User: The target is the bacterial ribosomal silencing factor RsfS.

Target sequence: MQQAEASRERKIDPIDLAVALAAVLDRKKADHIEVLDLRSITILADYFVLASGFARIQIQALCDAALEEGRLIKKKCRSVEGYEDSGWILMDYGDVIVHLLTEESRDYYRLERLWGDAPRVDWQTSPLPVHSEEGSK

Starting binder: MKSLKEMSKEELIKFVEEIKKEMEELMKKYGVDDKKVLEEADQAIEGIRKGAGADAAILAVYQRRAFVRKLEELNQ

Model: Every structure and effect on binding described here comes from computation, not experiment.

User: Will the target be bound less tightly after the binder edits D55->H and Y62->M?

Model: Yes, far less tightly, the prediction says. In helix 3, D55 hydrogen-bonds to target S86 and rests against Y109, while Y62 lies on target L90. The mutant has no reliable modelled placement, so neither edit can be singled out.

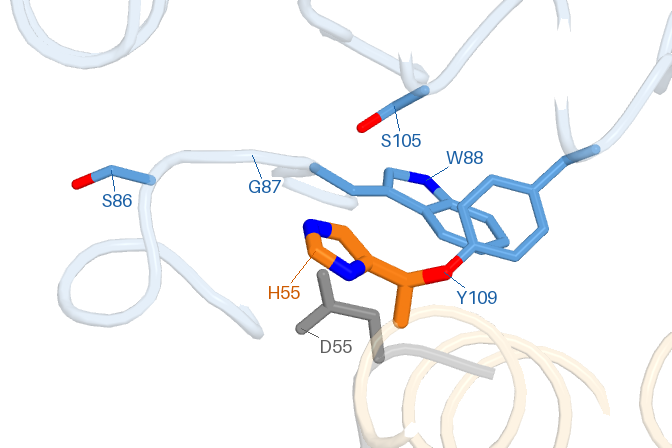
D55->H near target S86, W88 and Y109, with the old side chain gray, the new one orange and target residues blue. Throughout, dashed lines are the polar contacts of just the one model drawn; the text counts only contacts that most of the models share.

User: What would you expect V37->I with D55->Y to do to binding?

Model: Probably weaken it. V37, in helix 2, only grazes target T42 and L44. Tyrosine may be too bulky for D55's place beside target S86 and Y109, but the mutant's position is too uncertain to tell.

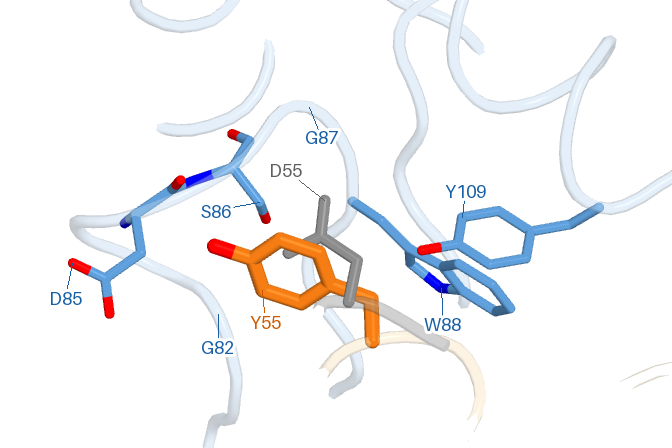
D55->Y near target S86, W88 and Y109.

User: Does the D34->V, L71->M mutant hold the target more tightly?

Model: Seemingly not; its predicted grip loosens greatly. Loop residue D34 hydrogen-bonds to target T42 and the I43 backbone, and binder L71 leans on that same isoleucine. Valine's side chain cannot form such bonds, a plausible cost, though no dependable structure confirms it.

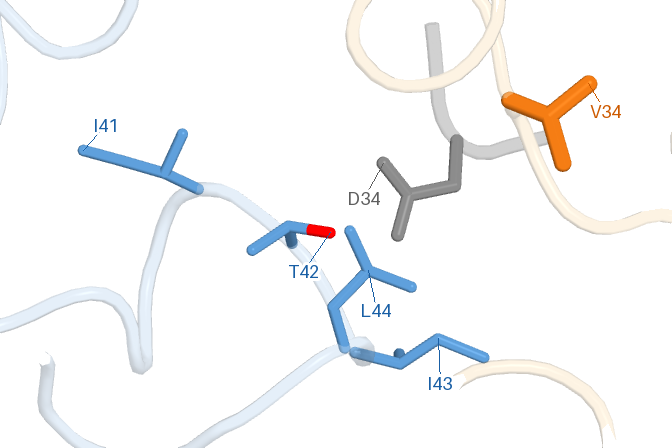
D34->V beside target I41, T42, I43 and L44.

User: Judge K50->V with R65->H: does binding drop?

Model: Yes, it is predicted to drop sharply. K50 hardly reaches target Y108, but R65 forms a salt bridge with target E81. Shorter, mostly neutral histidine would probably lose that bridge, although the new contacts cannot be modelled with confidence.

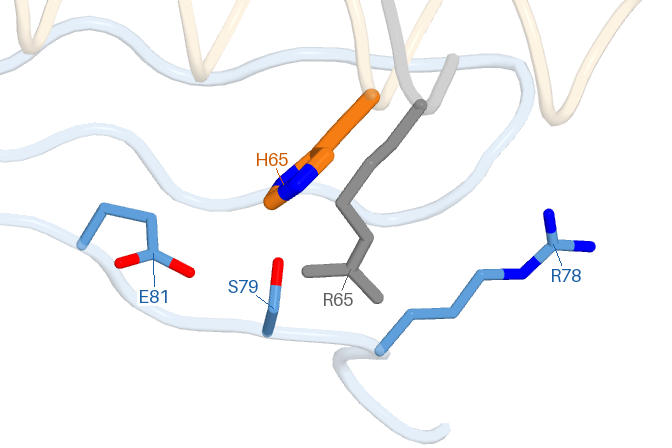
R65->H near target R78, S79 and E81.

User: V32->W plus A66->M: good idea or bad idea for binding?

Model: Bad idea; predicted binding falls steeply. Loop residue V32 sits against target I43, and A66, in helix 3, just brushes target L44. Both side chains grow, but without a credible bound arrangement the cause stays open.

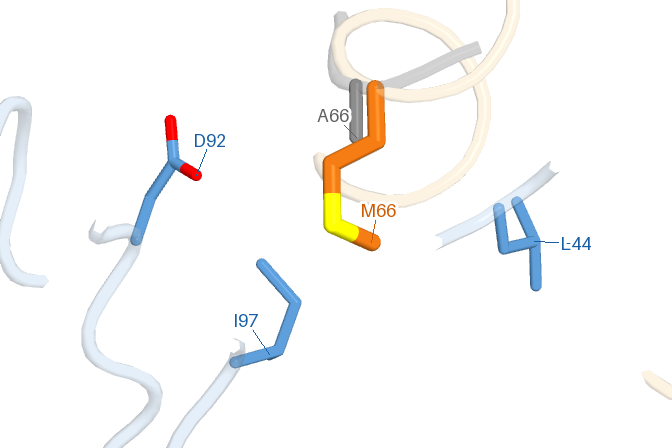
A66->M near target L44, D92 and I97.

User: Will the target be bound less tightly after D55->S and A66->F?

Model: Yes, less tightly in the model. Serine shortens and neutralizes the side chain facing target S86 and Y109, while phenylalanine adds a ring near target L44. The placement is unreliable and their effects cannot be separated, so the starting design remains the current lead.

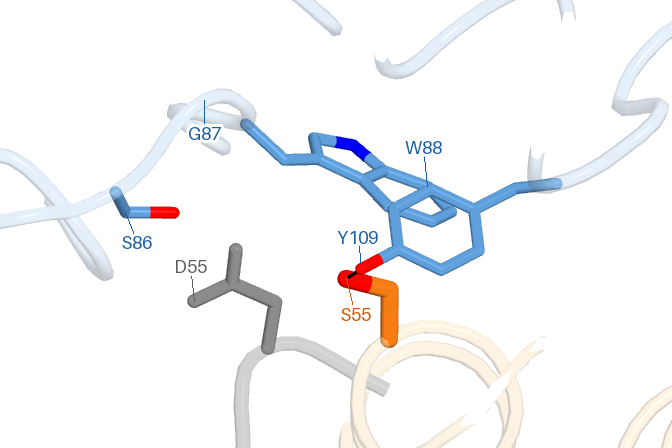
D55->S near target S86, W88 and Y109.

User: What would you expect from Q43->F with Q63->Y?

Model: Probably stronger binding. Binder Q43, in helix 2, only skims the target, whereas F43 packs against target R110 and L114. Y63 keeps the glutamine's contact with target L44 and also reaches F48. The rings plausibly cover more nonpolar surface, outweighing the lost packing of binder E40 on target W115 and binder D55 on target Y109. Both edits enter the current lead.

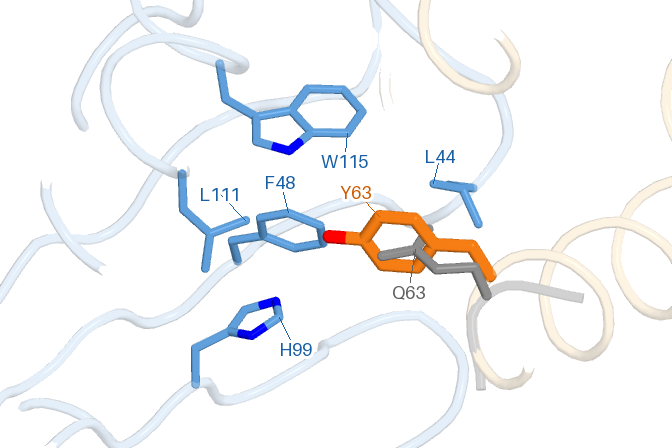
Q63->Y among target L44, F48, H99 and W115.

User: Does the R69->E, K70->Y mutant hold on more tightly?

Model: Seemingly not; its computed grip is far looser. R69 lies near the like-charged target R78, so reversing its charge looks sensible. However, K70 packs on target I43 and L44 and forms a salt bridge with D95, which tyrosine cannot do. That loss may dominate, but no trustworthy structure shows it.

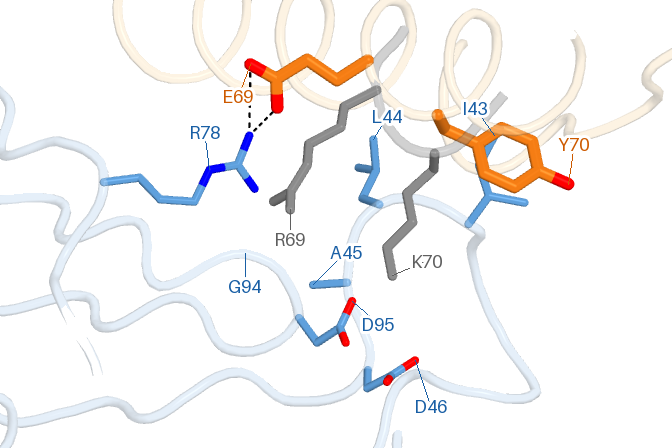
K70->Y and R69->E near target I43, L44, R78 and D95.

User: Judge A66->F alone: does binding drop?

Model: No, it is predicted to climb. Where alanine scarcely meets target L44, the ring packs against L90, D92 and I97, apparently filling spare room over the target's strands. Binder D55 gains a hydrogen bond to target Y109, binder F67 reaches target L44, and binder R69 stops packing on target R78. The edit joins the current lead. Its earlier loss may reflect D55->S or the absence of binder F43 and Y63.

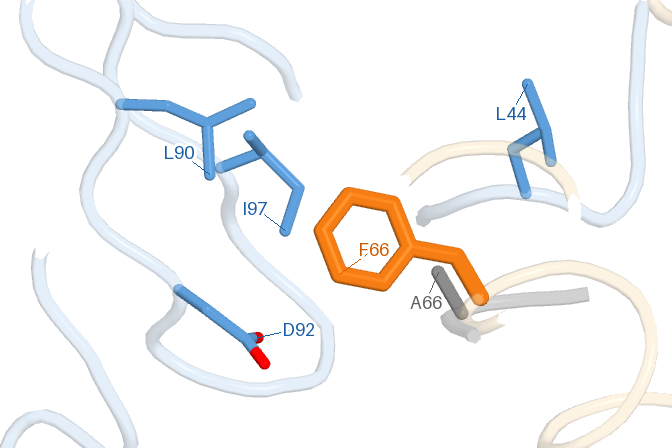
A66->F near target L44, L90, D92 and I97.

User: E40->K with K70->N: good idea or bad idea?

Model: Bad idea; expected affinity plunges. E40 rests on target L114, and asparagine cannot reproduce K70's salt bridge to target D95. No convincing complex emerges. Both mutants that remove K70 fare badly, which suggests it matters, though each carries another edit.

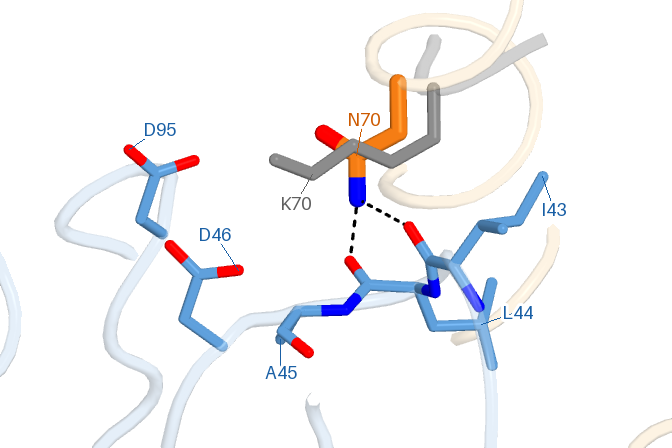
K70->N near target I43, L44 and D95.

User: Will the target be bound less tightly after R65->K?

Model: No, about equally tightly by prediction. Lysine gives up arginine's hydrogen bond to target S79 but keeps the salt bridge with E81. Together with the histidine mutant, this suggests that positive charge is what counts. The current lead keeps R65.

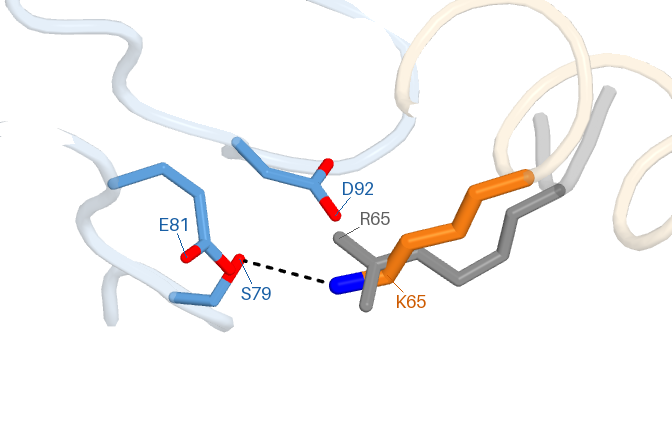
R65->K near target S79, E81 and D92.

User: What would you expect A56->M with I58->R to do?

Model: Probably strengthen binding. In the current lead, neither of these helix 3 residues touches the target consistently. M56 extends far enough to pack on target Y109, while R58 still makes no lasting contact. Methionine against an aromatic ring is the likelier explanation, though it is not tested alone. Both edits are carried forward.

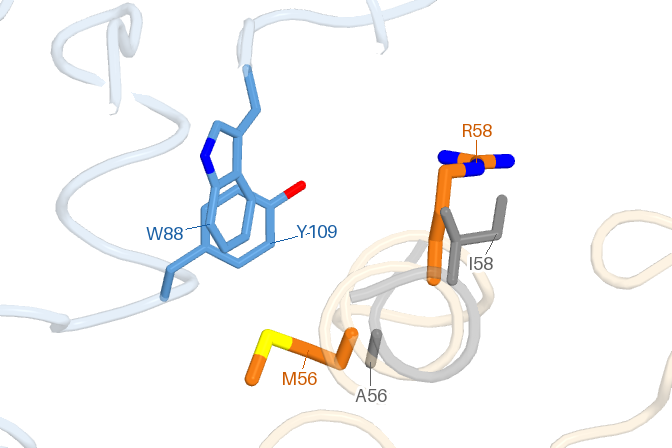
A56->M and I58->R with target W88 and Y109.

User: Does the D34->N mutant hold on more tightly?

Model: Seemingly not; its modelled grip loosens drastically. Asparagine still touches target T42 and I43, but the hydrogen bonds to T42 and the I43 backbone vanish, and binder F67 slips off target L44. Since the shape barely changes, this target loop appears to need the carboxylate as an acceptor, which also fits the valine result.

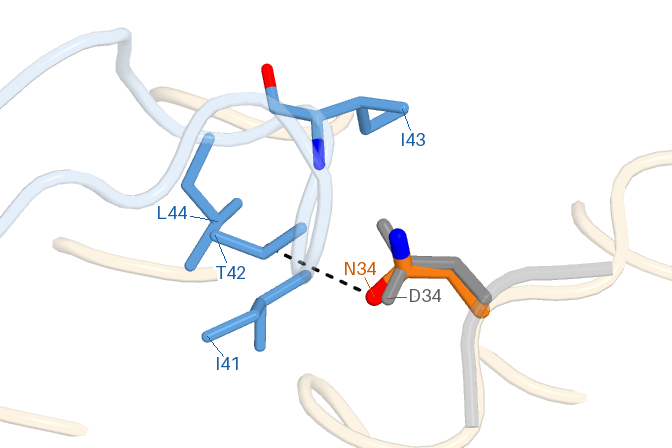
D34->N beside target I41, T42, I43 and L44.

User: Judge L74->I: does binding drop?

Model: No, it holds steady in the prediction. Near the end of helix 3, either side chain only brushes target I43, so the branching probably matters little. L74 stays.

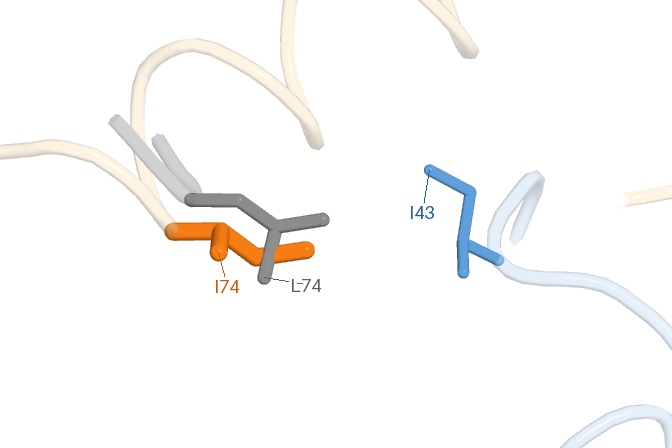
L74->I near target I43.

User: E40->M with D55->A: good idea or bad idea?

Model: Good idea; predicted affinity rises. M40 packs on target L114 as glutamate does, but offers a nonpolar partner. A55 gives up the hydrogen bond to target Y109, yet packs against both Y109 and W88. Shedding charge beside hydrophobic residues may help, and position 55 may prefer something small and nonpolar, given the losing histidine, tyrosine and serine mutants. All were paired edits, so the credit is uncertain. The current lead takes both changes.

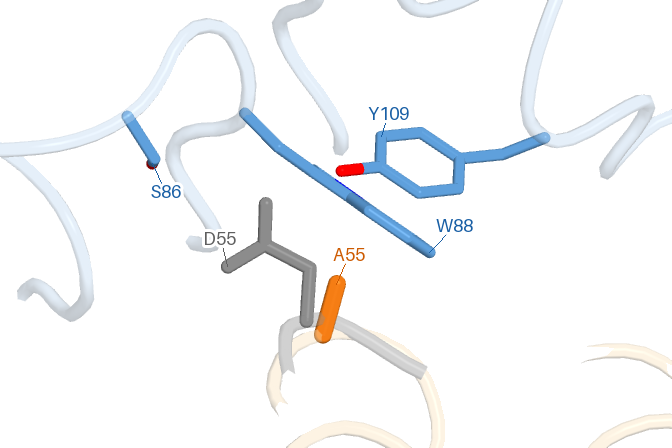
D55->A near target S86, W88 and Y109.

User: Will the target be bound less tightly after K9->E?

Model: No, predicted binding is about the same. This helix 1 position has no persistent target contact with either charge, and the edit is not kept.

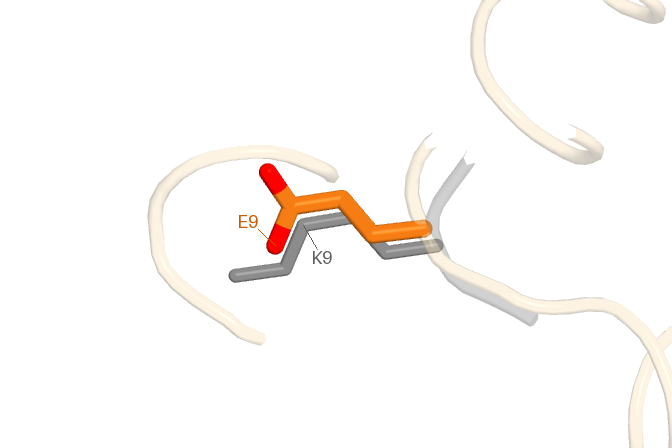
K9->E, with no target residue close enough to draw.

User: What would you expect G31->K to do?

Model: Probably nothing. Neither glycine nor lysine engages the target steadily from this loop position, so G31 remains.

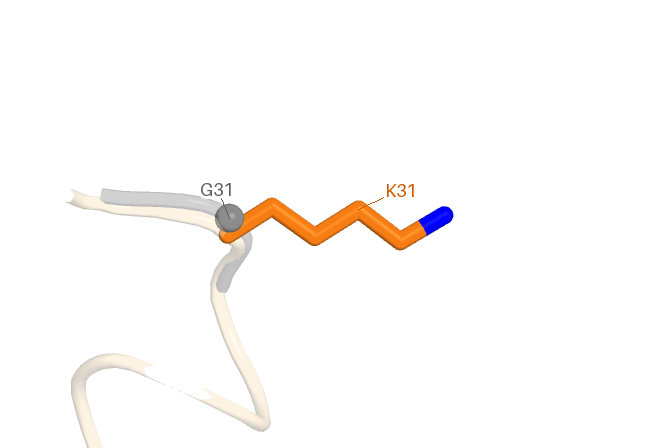
G31->K, with no target residue close enough to draw.

User: Does the D33->Y, Y62->N mutant hold on more tightly?

Model: Seemingly not; its predicted grip stays similar. Loop position 33 makes no stable contact either way. N62 keeps tyrosine's contact with target L90 but loses E81, while binder R65 gains a salt bridge to target D92, perhaps compensating. The ring at 62 seems dispensable here, but neither edit is adopted.

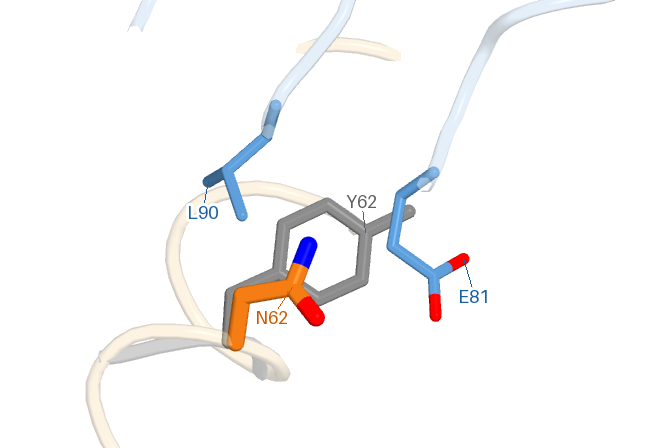
Y62->N near target E81 and L90.

User: Judge F66->M with F67->L: does binding drop?

Model: Yes, the computed drop is large. M66 retains target I97 but loses L90 and D92, and binder R65 loses its hydrogen bond to target S79. L67 touches target I43 and L44 just as phenylalanine does. That points toward the missing ring at 66, although leucine may contribute. Both phenylalanines stay.

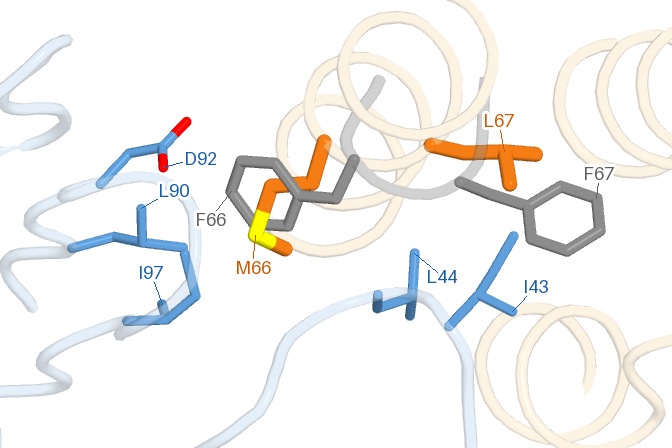
F66->M and F67->L near target I43, L44, L90, D92 and I97.

User: Which design comes out best, and what does this target want?

Model: The best carries E40->M, Q43->F, D55->A, A56->M, I58->R, Q63->Y and A66->F. It has a confidently modelled interface and is predicted to bind far better than the start.

Final binder: MKSLKEMSKEELIKFVEEIKKEMEELMKKYGVDDKKVLEMADFAIEGIRKGAGAAMARLAVYYRRFFVRKLEELNQ

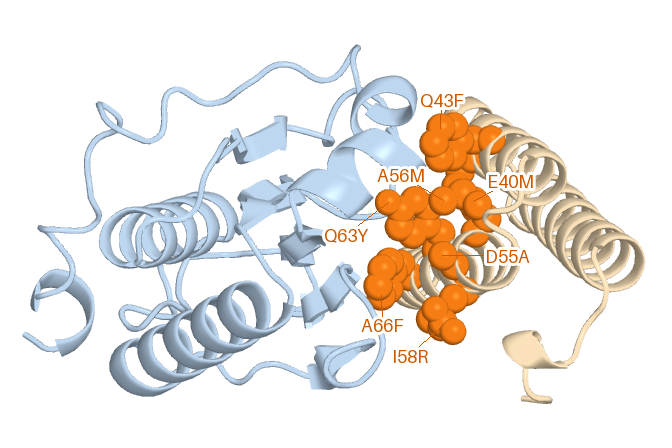
The whole final complex, with the target pale blue, the binder pale orange and side chains that differ from the start as orange spheres.

The predictions favor broad nonpolar packing from binder helices 2 and 3. The clearest gain is an aromatic ring at 66, over target L90, D92 and I97. Paired edits support binder M40 and F43 against target L114, and a small A55 with a longer M56 against target W88 and Y109. They also support binder Y63, which in the final model packs on target L44 and F48 and hydrogen-bonds to H99 and W115. Binder F67 and L71, unchanged from the start, cover target I43.

Around that packing, the predictions favor aspartate at binder 34 for target T42 and the I43 backbone, a positive side chain at 65 for target E81, and probably lysine at 70 for target D95. Binder positions 9, 31, 33 and 74 tolerate the changes tried. They argue against replacing D34, even with asparagine, and more tentatively against removing the charge at 65 or 70, putting methionine at 66, or placing histidine, tyrosine or serine at 55.